Mutating a nanobody against reactive intermediate/imine deaminase

Target, reactive intermediate/imine deaminase: MSRQVIHTENAPAAIGTYSQAILVDNTLYLSGQIGLDPYSMELVEGIEAQIRRVFDNLKAVCEAAGGSLADIAKLNIFLTDLSNFQLVNQIMGEYFAQPYPARAALGVASLPKGALVEMDGIVIINQ

Starting nanobody, numbered sequentially along the chain: QVQLQESGGGLVQAGGSLRLSCAASGYTVSDYKHGWYRQAPGKEREFVAAIKRSGGTRYADSVKGRFTISRDNAKNTVYLQMNSLKPEDTAVYYCAAYDYRGGGGEYWGQGTQVTVSS

All structures and outcomes described here were computed rather than measured.

Mutant 1 combined T57I in CDR2 with D99L and Y100F in CDR3. T57 had grazed target Y39, D99 had brushed target A13 and A14, and Y100 had rested against target E9 and A13. It was predicted to bind far more weakly than the starting design, which remained the current lead. No reliable pose emerged to explain why.

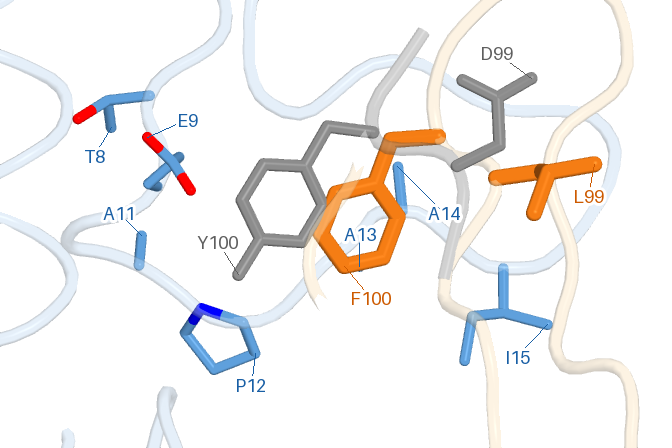
Y100F and D99L, overlaid on the earlier pose near target E9, A13 and A14, with old side chains gray, new ones orange and target residues blue. Throughout, dashed lines are the polar contacts of just the one model drawn; the text goes by what most predictions agree on, which may be fewer bonds.

Mutant 2 carried K52R and G56S in CDR2 and Y98F in CDR3. K52 had lain against target E9 and Y39 and hydrogen-bonded to target N10, G56 had grazed target Y39, and Y98 had contacted target I15 and M41. Predicted binding was looser. The nanobody could not be placed dependably, leaving the cause open.

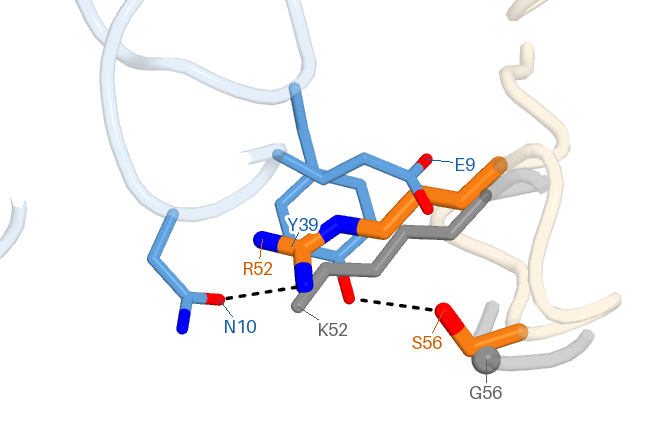
K52R and G56S beside target E9, N10 and Y39.

Mutant 3 joined K33V in CDR1 to T57Y and D99V. K33 had hydrogen-bonded to the backbone of target Y39, while T57 and D99 had made only glancing contacts. The computed outcome was a large loss of engagement. Without a trustworthy pose, no single mutation could be blamed.

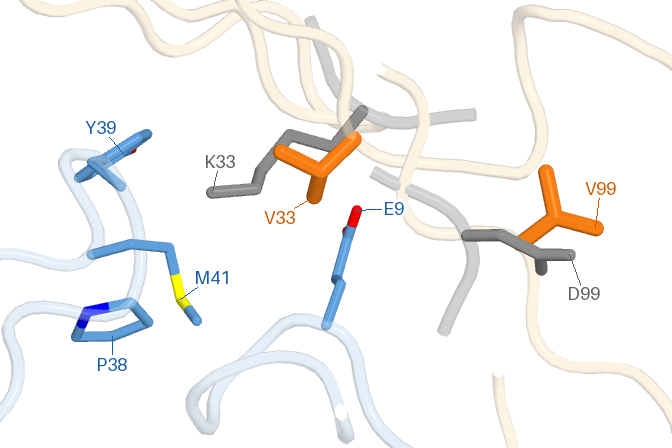
K33V and D99V with target E9, P38, Y39 and M41.

Mutant 4 paired K33L with G56S, replacing the lysine bonded to target Y39's backbone and the glycine that skimmed the same residue. Binding was expected to rise sharply, and this became the current lead. L33 lightly touched target P38, Y39 and M41, while S56 settled against target Y39 and hydrogen-bonded to it. Leucine may have suited those largely nonpolar neighbors better than a charge did, and serine may have added an anchor, but neither was tested alone.

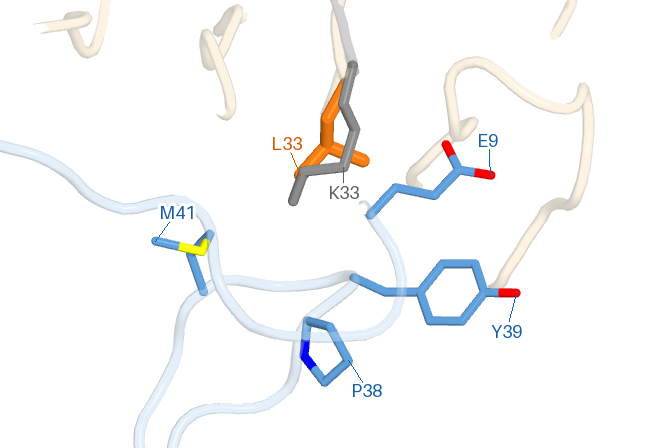
K33L among target E9, P38, Y39 and M41.

Mutant 5 introduced S54L in CDR2, where serine had hydrogen-bonded to target E9 through both backbone and side chain. The mutation greatly hindered predicted binding and was dropped. L54 scarcely reached target E9, and binder K52 lost its bond to target N10. Leucine has no hydroxyl to offer a carboxylate, which probably loosened this part of the loop.

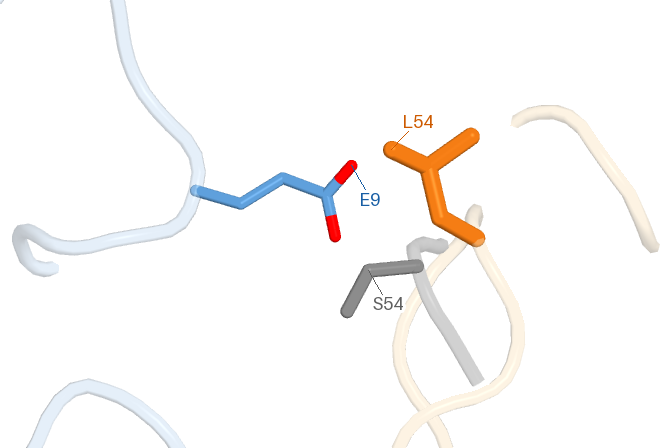
S54L next to target E9.

Mutant 6 carried Y98V, replacing a ring that had leaned on target I15 and M41. Modelled engagement was much reduced relative to the current lead, so tyrosine stayed. V98 still met target I15 but not M41, and binder G103 lost its backbone hydrogen bond to target G16. Valine was probably too short to span the hydrophobic patch.

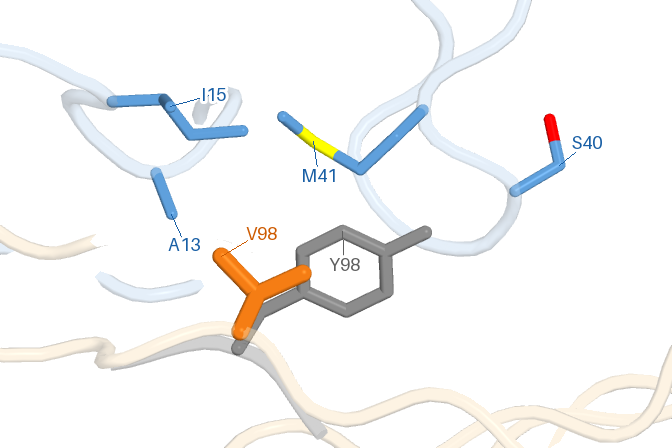
Y98V with target A13, I15, S40 and M41.

Mutant 7 combined L33I, Y100R and G102Y. L33 had brushed target P38, Y39 and M41, Y100 had rested on target E9 and A13, and G102 in CDR3 had skimmed target A14, G16, Y18 and S19. It was predicted to bind far more weakly than the current lead and was discarded. Its pose was too uncertain to interpret.

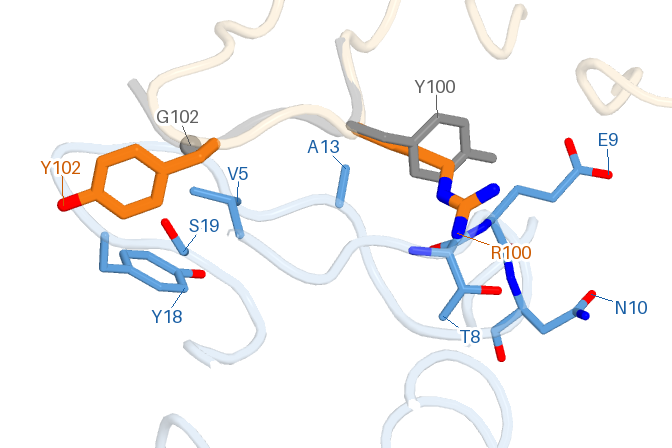
Y100R and G102Y, overlaid on the earlier pose near target E9, A13, Y18 and S19.

Mutant 8 combined L33I with G105A and E106R in CDR3. L33 had lightly met target P38, Y39 and M41, while G105 had grazed target I15 and E106 had lain against it. Computed binding was much looser, and none was kept. No dependable pose emerged. Beta-branched residues at binder position 33 had also appeared in mutants 3 and 7, hinting at a poor fit, though always alongside other mutations.

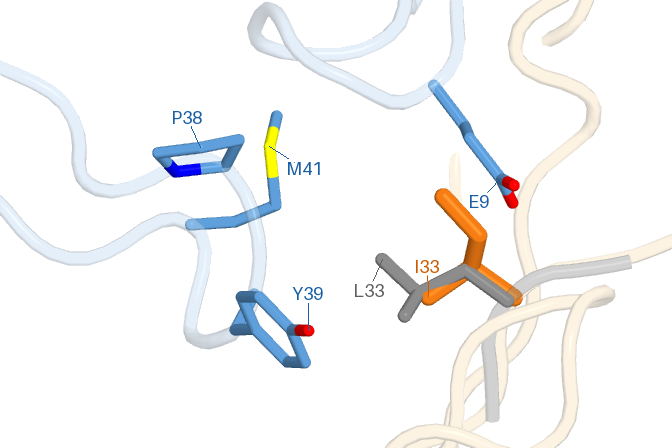
L33I near target E9, P38, Y39 and M41.

Mutant 9 carried S54Y, Y100F and E106Q. S54 had hydrogen-bonded to target E9, Y100 had contacted target E9 and A13, and E106 had met target I15. The predicted outcome was a large loss, and the current lead stood. Removing the serine may have contributed, as in mutant 5, but there was no reliable structure to confirm this.

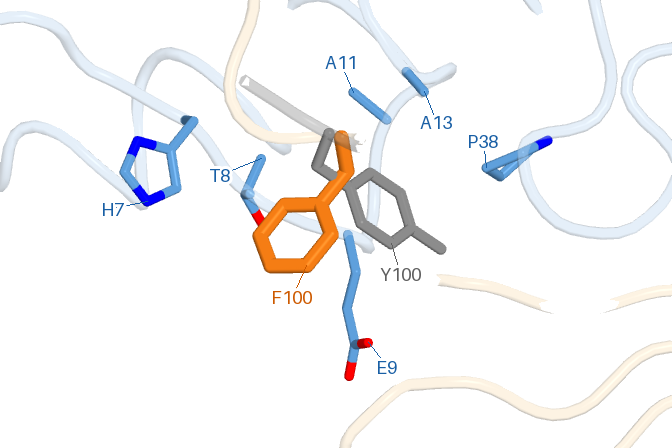
Y100F with target H7, T8, E9 and A13.

Mutant 10 introduced R58K in CDR2, where arginine had formed a salt bridge with target D37 and lain against target Y39. Binding was expected to rise, and the mutation joined K33L and G56S in the current lead. K58 kept both interactions, so the contacts did not explain the gain. Perhaps the slimmer lysine delivered the same charge with an easier fit.

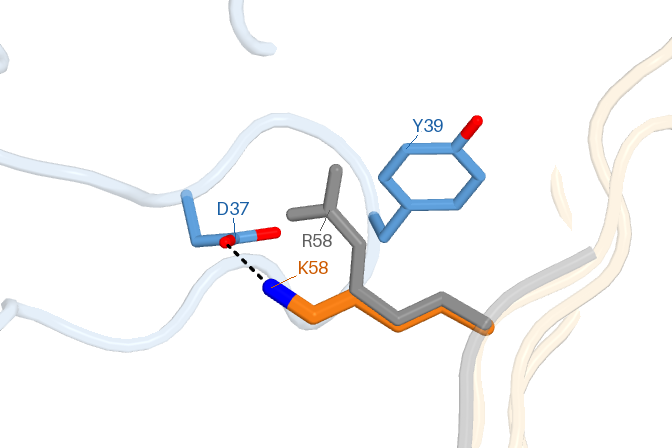
R58K beside target D37 and Y39.

Mutant 11 paired K52R with Y100G. K52 had hydrogen-bonded to target N10 and the backbone of target E9 while contacting target E9 and Y39; Y100 had covered target T8, E9 and A13. The pair severely hindered predicted binding and was rejected. R52 kept lysine's contacts and added a hydrogen bond to target Y39. G100 offered only a backbone bond to target H7, and binder E106 no longer rested on target I15. Losing the ring plausibly outweighed the new bonds, although K52R might also have hurt.

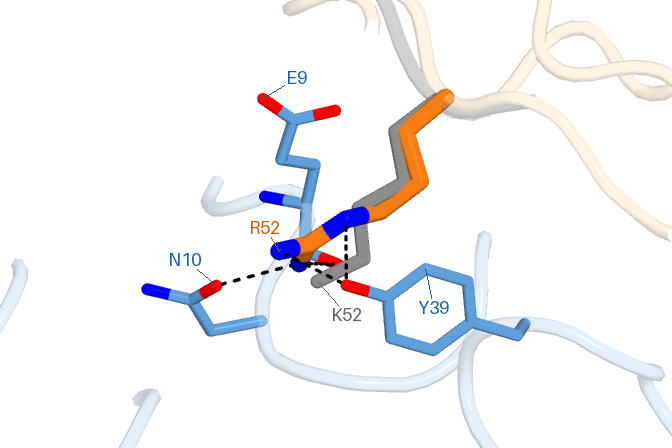
K52R with target E9, N10 and Y39.

Mutant 12 combined T28S in CDR1 with Y98F and D99E. T28 had made no lasting contact, Y98 had leaned on target I15 and M41, and D99 had brushed target A13 and A14. Modelled engagement improved, and all three entered the current lead. S28 still lacked a steady partner, F98 kept the ring's contacts, and E99 additionally grazed target I15. The nonpolar patch apparently did not need tyrosine's hydroxyl, but the gain could not be assigned to one mutation.

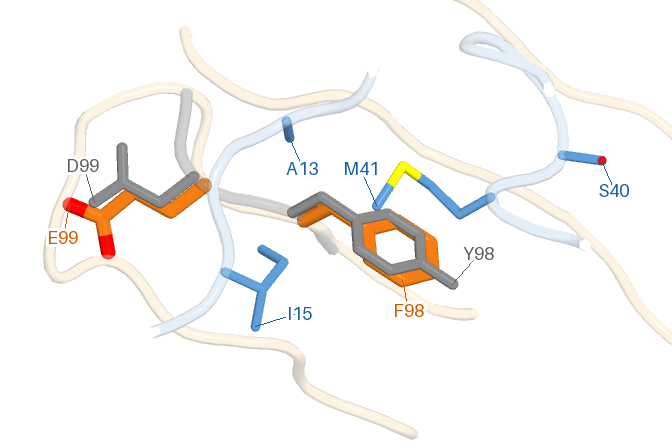
Y98F and D99E near target A13, I15, S40 and M41.

Mutant 13 carried S54Y and, in CDR3, R101K. S54 had hydrogen-bonded to target E9, and R101 had skimmed target H7 and A14. It was predicted to bind far more weakly than the current lead and was set aside. Y54 merely rested against target E9, K101 brushed only target A14, and binder L33 lost its packing against target M41. Binder Y100 gained a hydrogen bond to target E9, seemingly a poor substitute for serine's.

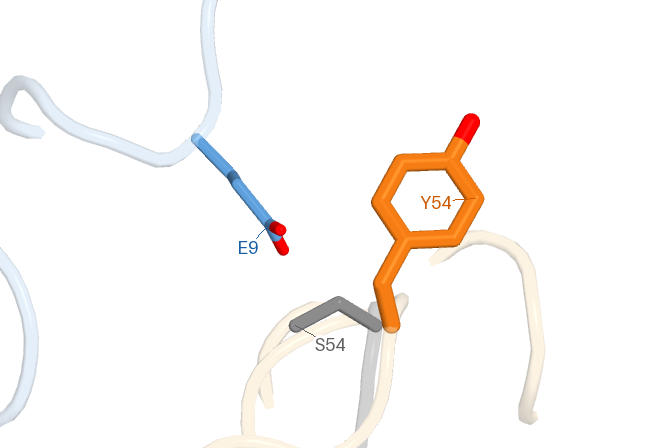
S54Y beside target E9.

Mutant 14 introduced S54F alone, replacing the same hydrogen-bonding partner of target E9. Computed binding was much looser, so serine stayed. F54 lay against the glutamate without bonding to it, while binder Y100 again gained a hydrogen bond there. Taken together, leucine, tyrosine and phenylalanine suggested that bulk could not replace a small, well-placed hydroxyl.

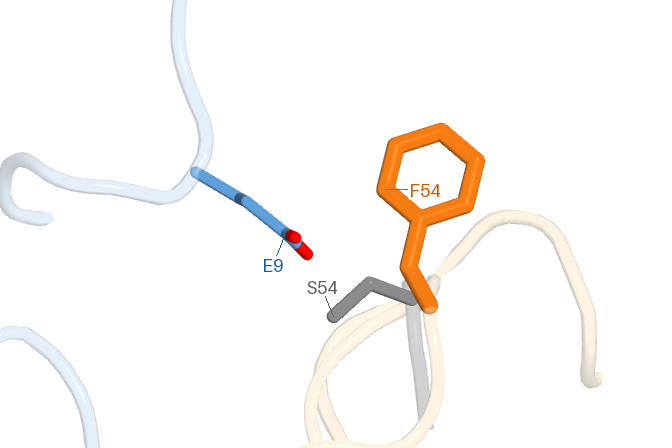
S54F beside target E9.

Mutant 15 carried G102W, at a glycine that had grazed target A14, G16 and Y18. The predicted outcome was essentially no change, and the current lead was retained. W102 found no steady partner, binder Y100 gained contact with target T8, and binder G103 lost its backbone bond to target G16. The indole may have pointed away, with the other shifts roughly cancelling.

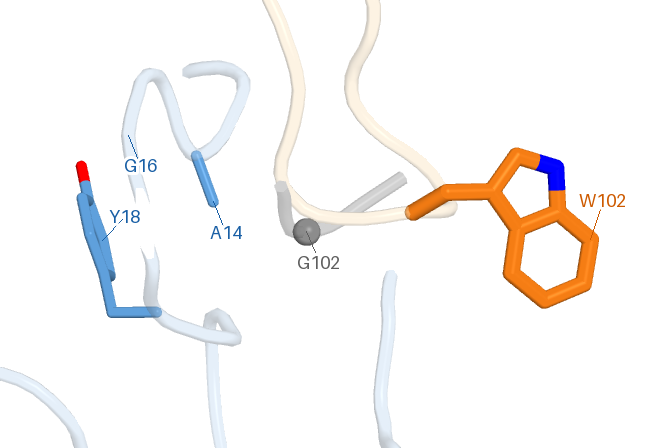
G102W with target A14, G16 and Y18.

Mutant 16 introduced A50W in CDR2, where alanine had sat against target Y39. Binding was expected to fall steeply, and alanine was kept. No convincing pose was found, but tryptophan probably overfilled a space suited to a methyl group.

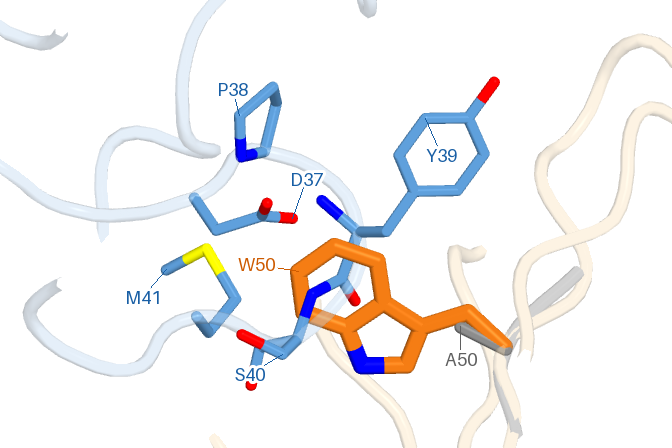
A50W, overlaid on the earlier pose near target D37 through M41.

Mutant 17 combined the reversions F98Y and E99D with Y100G. F98 had leaned on target I15 and M41, E99 had brushed target A13 through I15, and Y100 had rested on target E9. The combination greatly hindered predicted binding and was dropped. Y98 and D99 kept the same partners, but G100 only skimmed target H7, A13 and A14, and binder L33 lost its packing against target Y39 and M41. As in mutant 11, the missing ring was a likely but unisolated cause.

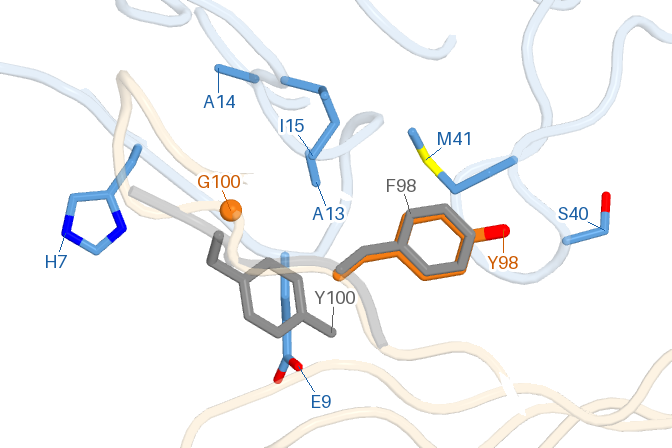
F98Y and Y100G with target H7, E9, A13, I15 and M41.

The best design was mutant 12, which carried T28S, K33L, G56S, R58K, Y98F and D99E and was predicted to bind far better than the start, with a confidently modelled interface.

Final sequence: QVQLQESGGGLVQAGGSLRLSCAASGYSVSDYLHGWYRQAPGKEREFVAAIKRSGSTKYADSVKGRFTISRDNAKNTVYLQMNSLKPEDTAVYYCAAFEYRGGGGEYWGQGTQVTVSS

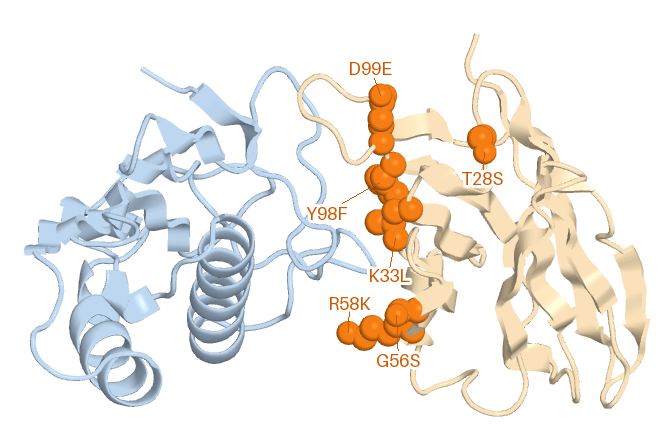
The final complex, with the target pale blue, the nanobody pale orange and side chains differing from the start as orange spheres.

The predictions favored a binder that gripped the target's loops at E9, around Y39, and across I15 and M41. At target E9 and N10, they favored hydrogen bonds from binder K52, the R53 backbone and especially the small S54, with Y100's ring alongside. Around target Y39, they favored small side chains at binder A50 and S56, a nonpolar L33, and K58 pairing with target D37, although L33 and S56 were only supported as a pair. Target I15 and M41 suited an aromatic ring at binder position 98. Binder G103 and G104 supplied backbone bonds to target G16, and framework Y37 and F47 met target S40, but none of these four was varied.

The predictions most clearly disfavored bulk at binder positions 50 and 54 and a short side chain at 98. Replacing binder Y100 or K52, or putting valine or isoleucine at 33, also looked risky, though only in combination with other mutations.